# Reshaping a nanobody interface against a DUF2203 family protein

The surface covered by this nanobody was largely helical, with neighbouring strands and loops, and mixed aromatic side chains with glutamines and charged residues. It belonged to a DUF2203 family protein from Acidobacteriota.

Target sequence: MPQRNPNQQKPRIFTLEEARQLVPWLMEASREAEARVFEIQQKAKDTRGAQTRSQRIIQYWAETVTKLGAEPKQPFTVDFDSGKDYFCWEYPEEDIYFRHDYHLGYAGRYRIEDSE

Starting nanobody: QVQLQESGGGVVGPGGSLRLACAFSGRTSGVKVIAWFRQTPGEERDFVAAIAWKRGATSYGDFVEGRFTITRDNAKNTVNLQMNFLKPEDTADYYCAALVSWSFPNEYDYWGQGTQVTVSS

Predicted starting complex, target first:
Amino acid sequence: MPQRNPNQQKPRIFTLEEARQLVPWLMEASREAEARVFEIQQKAKDTRGAQTRSQRIIQYWAETVTKLGAEPKQPFTVDFDSGKDYFCWEYPEEDIYFRHDYHLGYAGRYRIEDSE
Amino acid sequence: QVQLQESGGGVVGPGGSLRLACAFSGRTSGVKVIAWFRQTPGEERDFVAAIAWKRGATSYGDFVEGRFTITRDNAKNTVNLQMNFLKPEDTADYYCAALVSWSFPNEYDYWGQGTQVTVSS
Repeated sequence: MPQRNPNQQKPRIFTLEEARQLVPWLMEASREAEARVFEIQQKAKDTRGAQTRSQRIIQYWAETVTKLGAEPKQPFTVDFDSGKDYFCWEYPEEDIYFRHDYHLGYAGRYRIEDSE
Repeated sequence: QVQLQESGGGVVGPGGSLRLACAFSGRTSGVKVIAWFRQTPGEERDFVAAIAWKRGATSYGDFVEGRFTITRDNAKNTVNLQMNFLKPEDTADYYCAALVSWSFPNEYDYWGQGTQVTVSS
């Protein structure tokens, strides 16, 4: 794992509005990736070939999320660094409804309150 | 870490209907696909139907020919298989299975114990 200066490698910081603006794109990219891996899972006769193709699809999805400045997690979950925690989106959620502490991950998700 | 329990099997006459249920519990947040398979003694398991848990997309084995319908109830972590127009060749043990990783798509990770369906005249 490369050694990093935290200030030089800090991920993009999002406001809730900025993260929410990406949801339509993330919804479509994730829908496309999920549909393709589901089709492979249903139709493939060769386990090794299916695994390779599925992992490639997931990697492409993850690279695309990373290009937006967000953090891809388990397919198909995306975290957005807010500067103090993560806004958290999971396909096929229609908007960003959840956040979690830096240390807790997906399991620590709680709902964003309206006054935030 | 996912436990699956099938129910709804039984004996029915040709042309009859049965509704199977698969309830799953444990670490269910990672479930990607729930599927039904069937097996007769001495034969390999046959794919019956699958549902992508989050999106609800479905797939069916060719022999189903529109006779079966897979559905989900996300609130109850339950998947149902409605089987109509049953034939003697549908007689088998029916198993539900869960996939928890898209990276390993042909390796269902967890299996139920099965429920017997018998179609007899």

Structures and outcomes alike were computed, not measured: each effect came from comparing how a structure prediction model rated the interfaces. Every candidate was built on and compared with the baseline, the best design up to that point. Numbering runs sequentially along each chain, without an antibody scheme, and all changes were in the binder.

## A57R and P105A

A57 in CDR2 rested on target F38. P105 in CDR3 lay against target Q41, A50, Q51 and S54, its backbone hydrogen-bonded to Q41. With both changed, predicted affinity was far lower. No reliable pose emerged, so the cause was unclear.

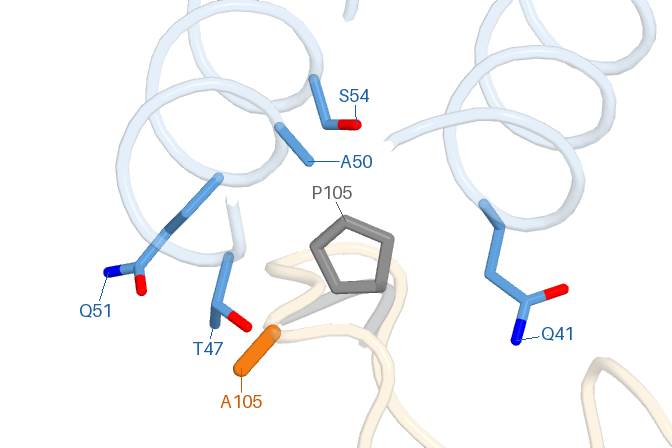
P105A overlaid on the baseline pose near target Q41, Q51 and S54, with the old side chain gray, the new one orange and target residues blue. Here and below, any dashes link polar atoms that lie close in one sampled model; only those that persist from model to model count as bonds in the text.

## A57R and F104Q

This candidate again replaced the alanine on target F38, along with CDR3's F104, which touched target Q51. It ranked far lower. The model could not place it with certainty, leaving no contacts to interpret.

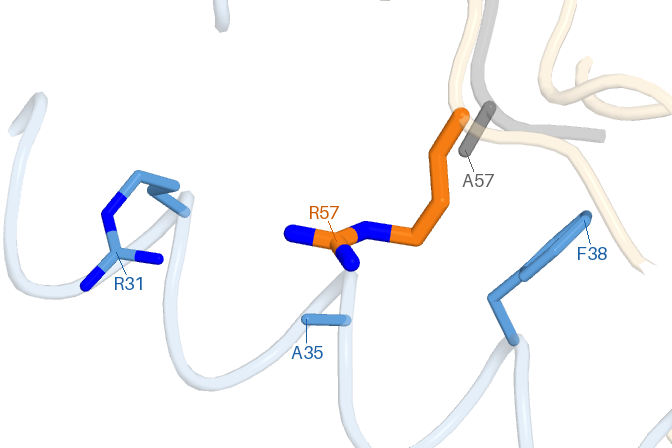
A57R beside target R31, A35 and F38.

## W102Q and Y108M

In CDR3, W102 nestled among target E34, V37, F38 and F76, while Y108 lay against target Q41 and hydrogen-bonded to it. Computed binding went down sharply. The pose was uncertain, but removing both aromatic rings plausibly cost substantial packing.

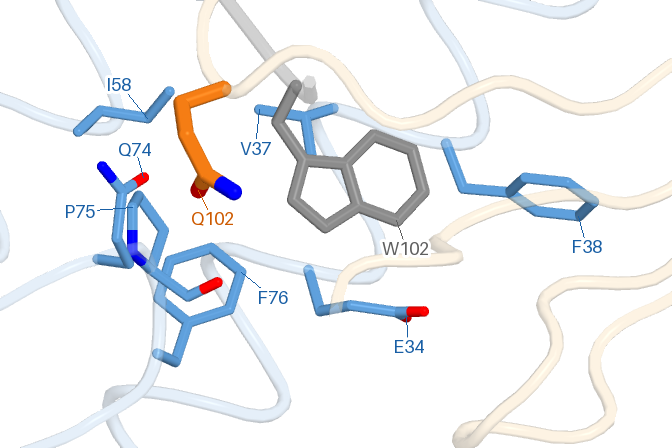
W102Q overlaid on the baseline pose near target V37, F38 and F76.

## R55S and F104Q

R55 in CDR2 leaned on target E34 and Y91, and F104 on target Q51. Predicted affinity was higher, and this candidate became the baseline. S55 kept the Y91 contact and hydrogen-bonded to E34, while Q104 only grazed Q51. A short hydroxyl side chain may have suited E34 better than an arginine that had formed no salt bridge, though either change could have contributed.

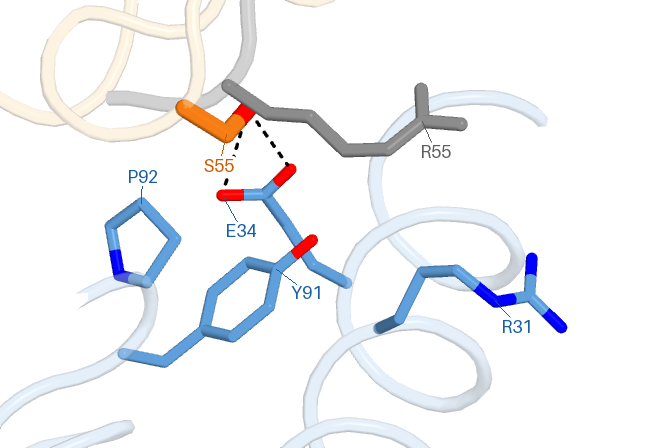
R55S beside target E34 and Y91.

## S55R and Y108F

Binder S55 and Y108 hydrogen-bonded to target E34 and Q41, respectively. Restoring the arginine and removing the tyrosine hydroxyl sent computed binding far down. R55 still touched target Y91 and F108 still touched Q41, but both hydrogen bonds vanished, as did one from binder K32 to the backbone of target P75. Packing alone apparently could not replace these polar links.

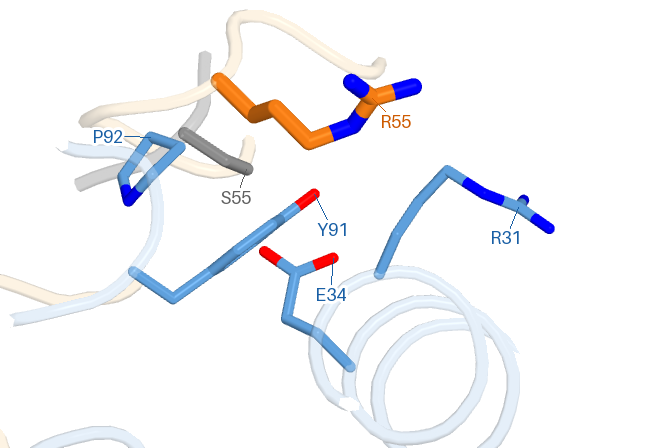
S55R beside target E34 and Y91.

## A50I and Q104L

The binder's A50, in CDR2, sat against target F38, and Q104 skimmed target Q51. The more hydrophobic candidate ranked far lower. It had no dependable pose, so crowding of F38 by isoleucine was only a possibility.

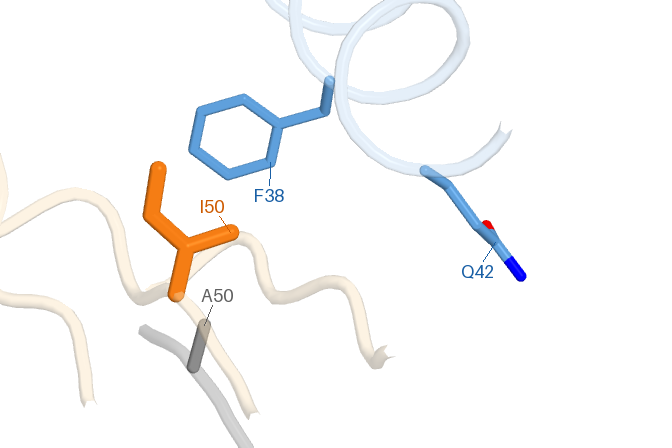
A50I beside target F38 and Q42.

## V33H and W102I

V33 in CDR1 touched target F38, as did W102 within its broader patch. Predicted affinity was much lower. H33 stayed on F38, but I102 reached only target V37 and I58, giving up E34, F38 and F76. Isoleucine was probably too small to span that surface, although histidine may have shared the blame.

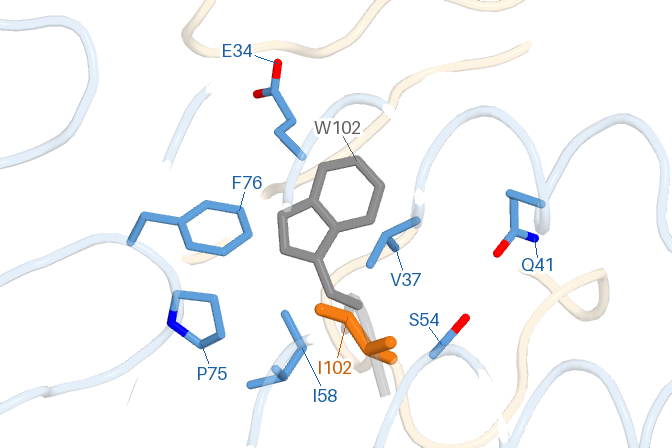
W102I near target V37, I58 and F76.

## Q104T and Y108N

Q104 had little contact with target Q51, whereas Y108 both packed against and hydrogen-bonded to target Q41. This candidate ranked lower. T104 remained marginal and N108 made no lasting contact, suggesting that asparagine lacked tyrosine's reach.

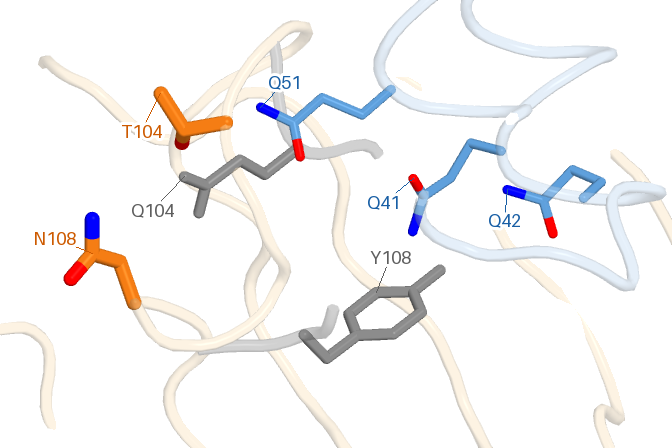
Q104T and Y108N with target Q41, Q42 and Q51.

## A52G, K54R and N106S

In CDR2, A52 brushed target E34 and F38, and K54 formed a salt bridge with target E90. N106 in CDR3 rested on target T47. Computed binding went down steeply. R54 bridged target E90 and E93 and touched P92, but G52 only grazed F38, and S106 left T47 for slight contact with Q41. Binder K32 also lost its hydrogen bond. The added charge pairing apparently did not offset these losses.

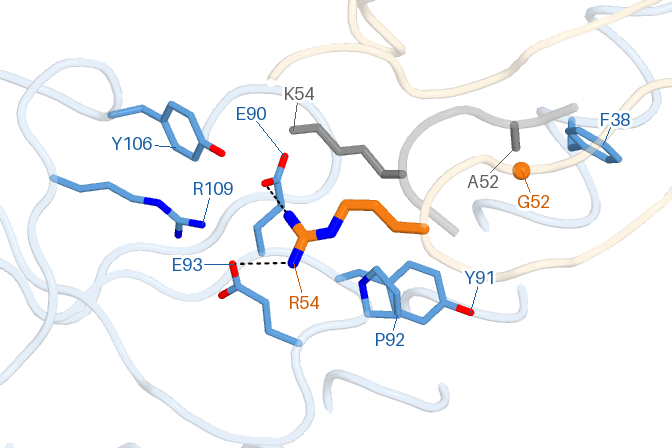
K54R and A52G with target F38, E90, P92 and E93.

## S103G and P105A

S103 in CDR3 lightly touched target Q51, Q55 and I58, while P105 lay against Q41, A50, Q51 and S54, with its backbone bond to Q41. The candidate ranked higher and became the baseline. G103 and A105 made only glancing contacts, but binder Y108 now hydrogen-bonded to target Q42. A more flexible CDR3 may have settled better, though neither change was tested alone.

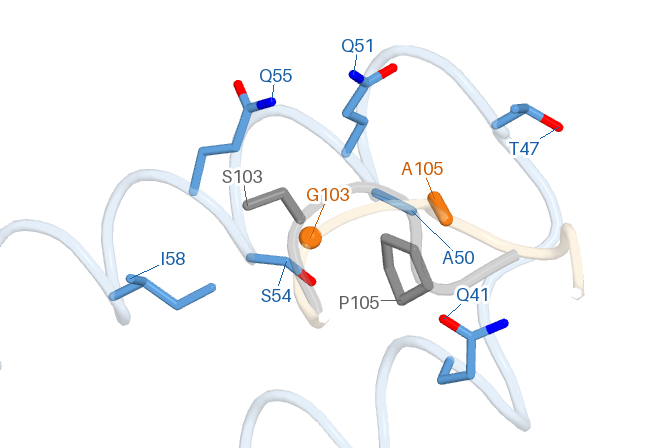
P105A and S103G near target Q41, Q51, S54 and I58.

## A57V and L99F

A57 lay on target F38, and CDR3's L99 on target Q41. Enlarging both left predicted affinity far lower. V57 and F99 kept those partners, and binder N106 and Y108 even gained interactions with Q41. The contacts did not explain the decline.

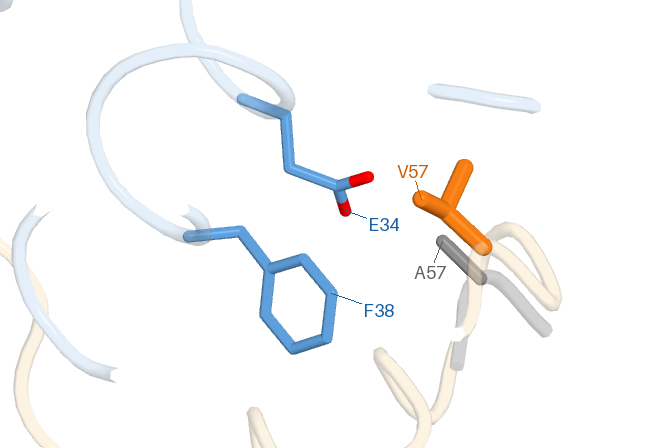
A57V beside target E34 and F38.

## V33L and Y108T

V33 touched target F38, while Y108 rested on target Q41 and hydrogen-bonded to Q42. Computed binding went far down. No trustworthy pose resulted, but threonine may have been too short to stand in for tyrosine.

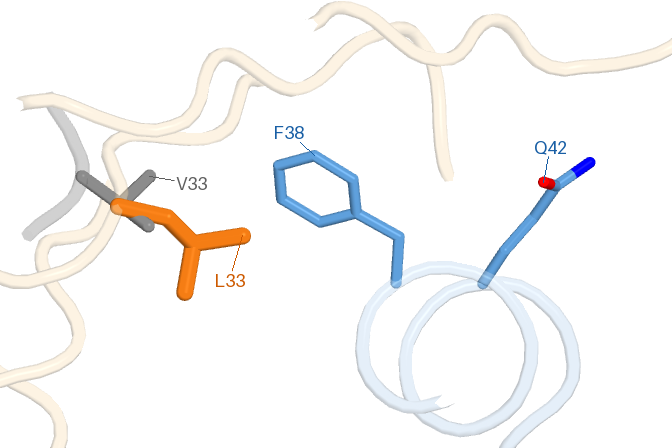
V33L beside target F38 and Q42.

## S55F and W102L

S55 hydrogen-bonded to target E34 and touched Y91. W102 by now covered target E34, V37, F38, I58, P75 and F76. This pairing ranked far lower. Its placement was uncertain, although losing both the hydroxyl and the broad indole ring was a plausible cause.

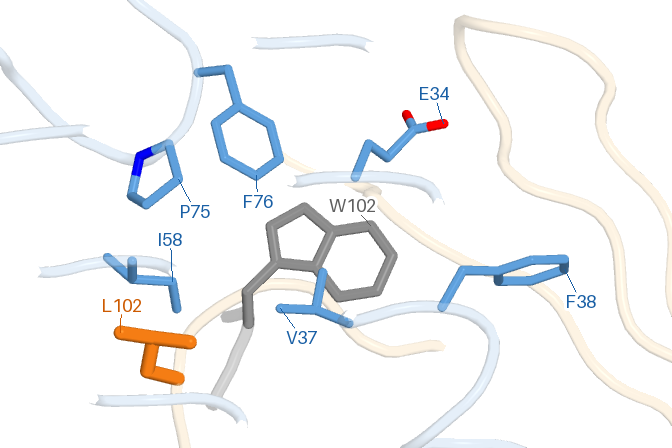
W102L overlaid on the baseline pose near target V37, F38, I58 and F76.

## L99A and Y108V

L99 and Y108 both pressed against target Q41, with Y108 also bonded to Q42. Predicted affinity was much lower after both were shortened. Neither A99 nor V108 kept a consistent contact, suggesting that these positions needed length to reach the helix.

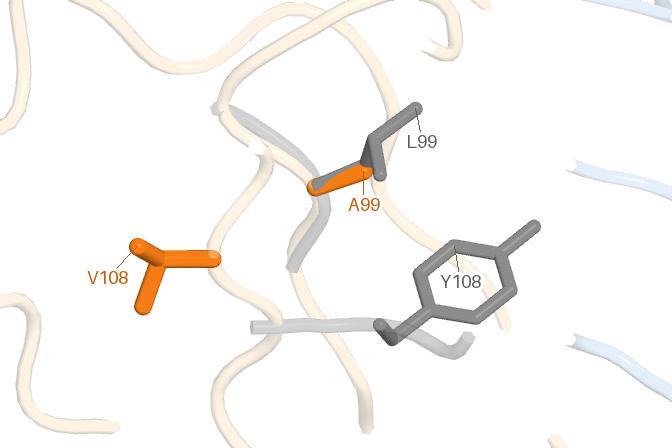
Y108V and L99A, with the old binder overlaid on the new pose and no target residue near enough to draw.

## V33L, L99I and A105I

V33 met target F38, L99 met target Q41, and A105 skimmed Q41, T47 and Q51 on the target. Computed binding went down heavily. L33 stayed on F38 and I105 packed against target Q41 and S54, but I99 only grazed Q41, and Y108 lost its bond to Q42. The new branched side chains may have shifted CDR3 unfavorably.

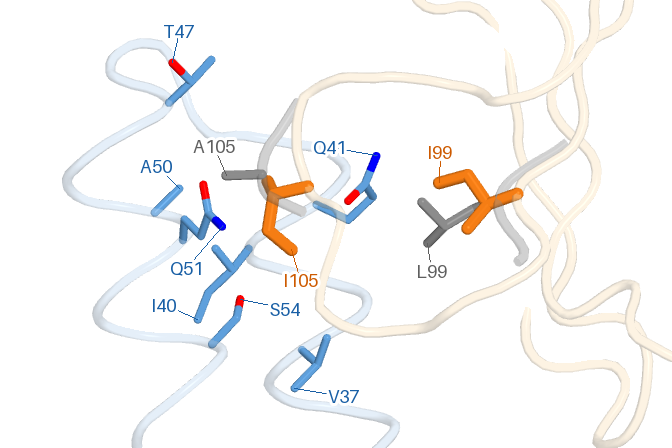
A105I and L99I near target Q41, Q51 and S54.

## A57R, T58E and V100L

A57 rested on target F38, its neighbour T58 brushed the same ring, and V100 in CDR3 had no stable target contact. Predicted affinity was higher, making this the baseline. R57 kept F38, reached target A35, formed a salt bridge with E34 and hydrogen-bonded to the backbone of R31. E58 and L100 added no contacts, so arginine was the likeliest contributor, though it was not isolated. Both earlier A57R candidates had carried R55, whose nearby positive charge may have interfered.

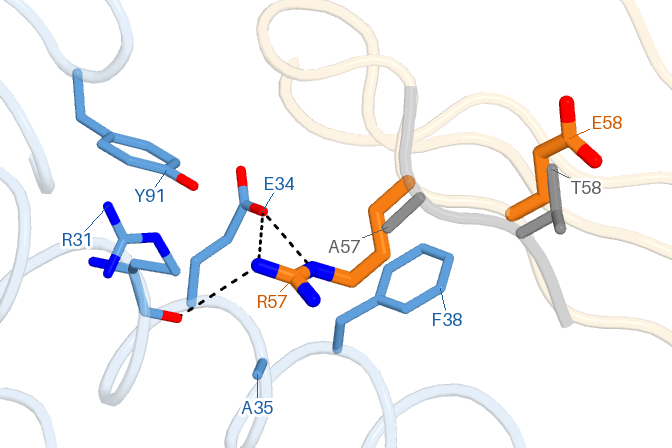
A57R and T58E near target R31, E34, A35 and F38.

## S55G and W102F

S55 still hydrogen-bonded to target E34 and touched Y91, and W102 still spanned its largely hydrophobic patch. The candidate ranked far lower. G55 made only faint contacts, F102 kept target E34, V37 and F76 but lost F38, I58 and P75, and binder R57 lost its polar links. The smaller ring, the missing hydroxyl or both probably loosened the network around E34.

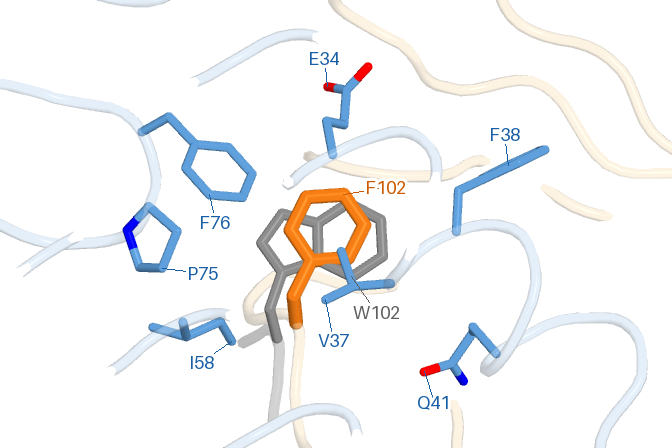
W102F near target E34, V37, F38 and F76.

## What this target favors in a binder

The best design carried R55S, A57R, T58E, V100L, S103G, F104Q and P105A. Its predicted affinity was far higher than that of the start, and its interface was modelled with confidence.

Final nanobody: QVQLQESGGGVVGPGGSLRLACAFSGRTSGVKVIAWFRQTPGEERDFVAAIAWKSGRESYGDFVEGRFTITRDNAKNTVNLQMNFLKPEDTADYYCAALLSWGQANEYDYWGQGTQVTVSS

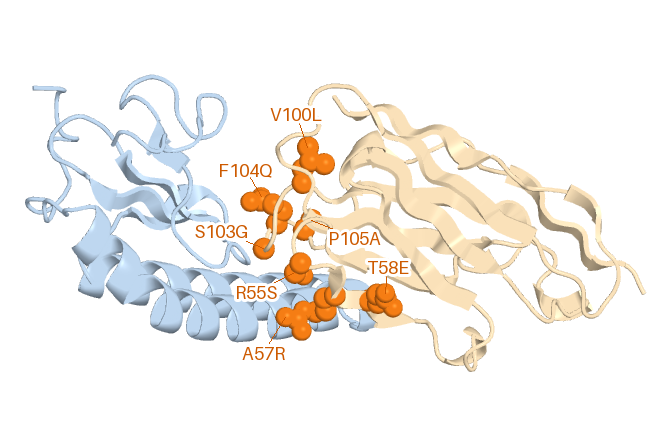
The final complex, with the target pale blue, the binder pale orange and side chains differing from the start as orange spheres.

The predictions favored a broad tryptophan at binder position 102, covering target V37, F38, I58, P75 and F76. Target F38 was also flanked by compact binder residues V33, A50, A52 and S59. Target E34 suited a short hydroxyl side chain at 55 together with arginine at 57. Binder K54 paired with target E90, and K32 bonded to the backbone of target P75. Target Q41 and Q42 were best served by leucine at 99 and tyrosine at 108, which offered both reach and a hydroxyl. Positions 103 to 105 did well with glycine, glutamine and alanine despite making little contact.

The predictions argued against shrinking W102, replacing Y108 or L99, abandoning serine at 55, and adding bulk at 33 or 50. Because changes always came in groups, these preferences remained inferences about combinations, and extra contacts alone did not assure higher predicted affinity.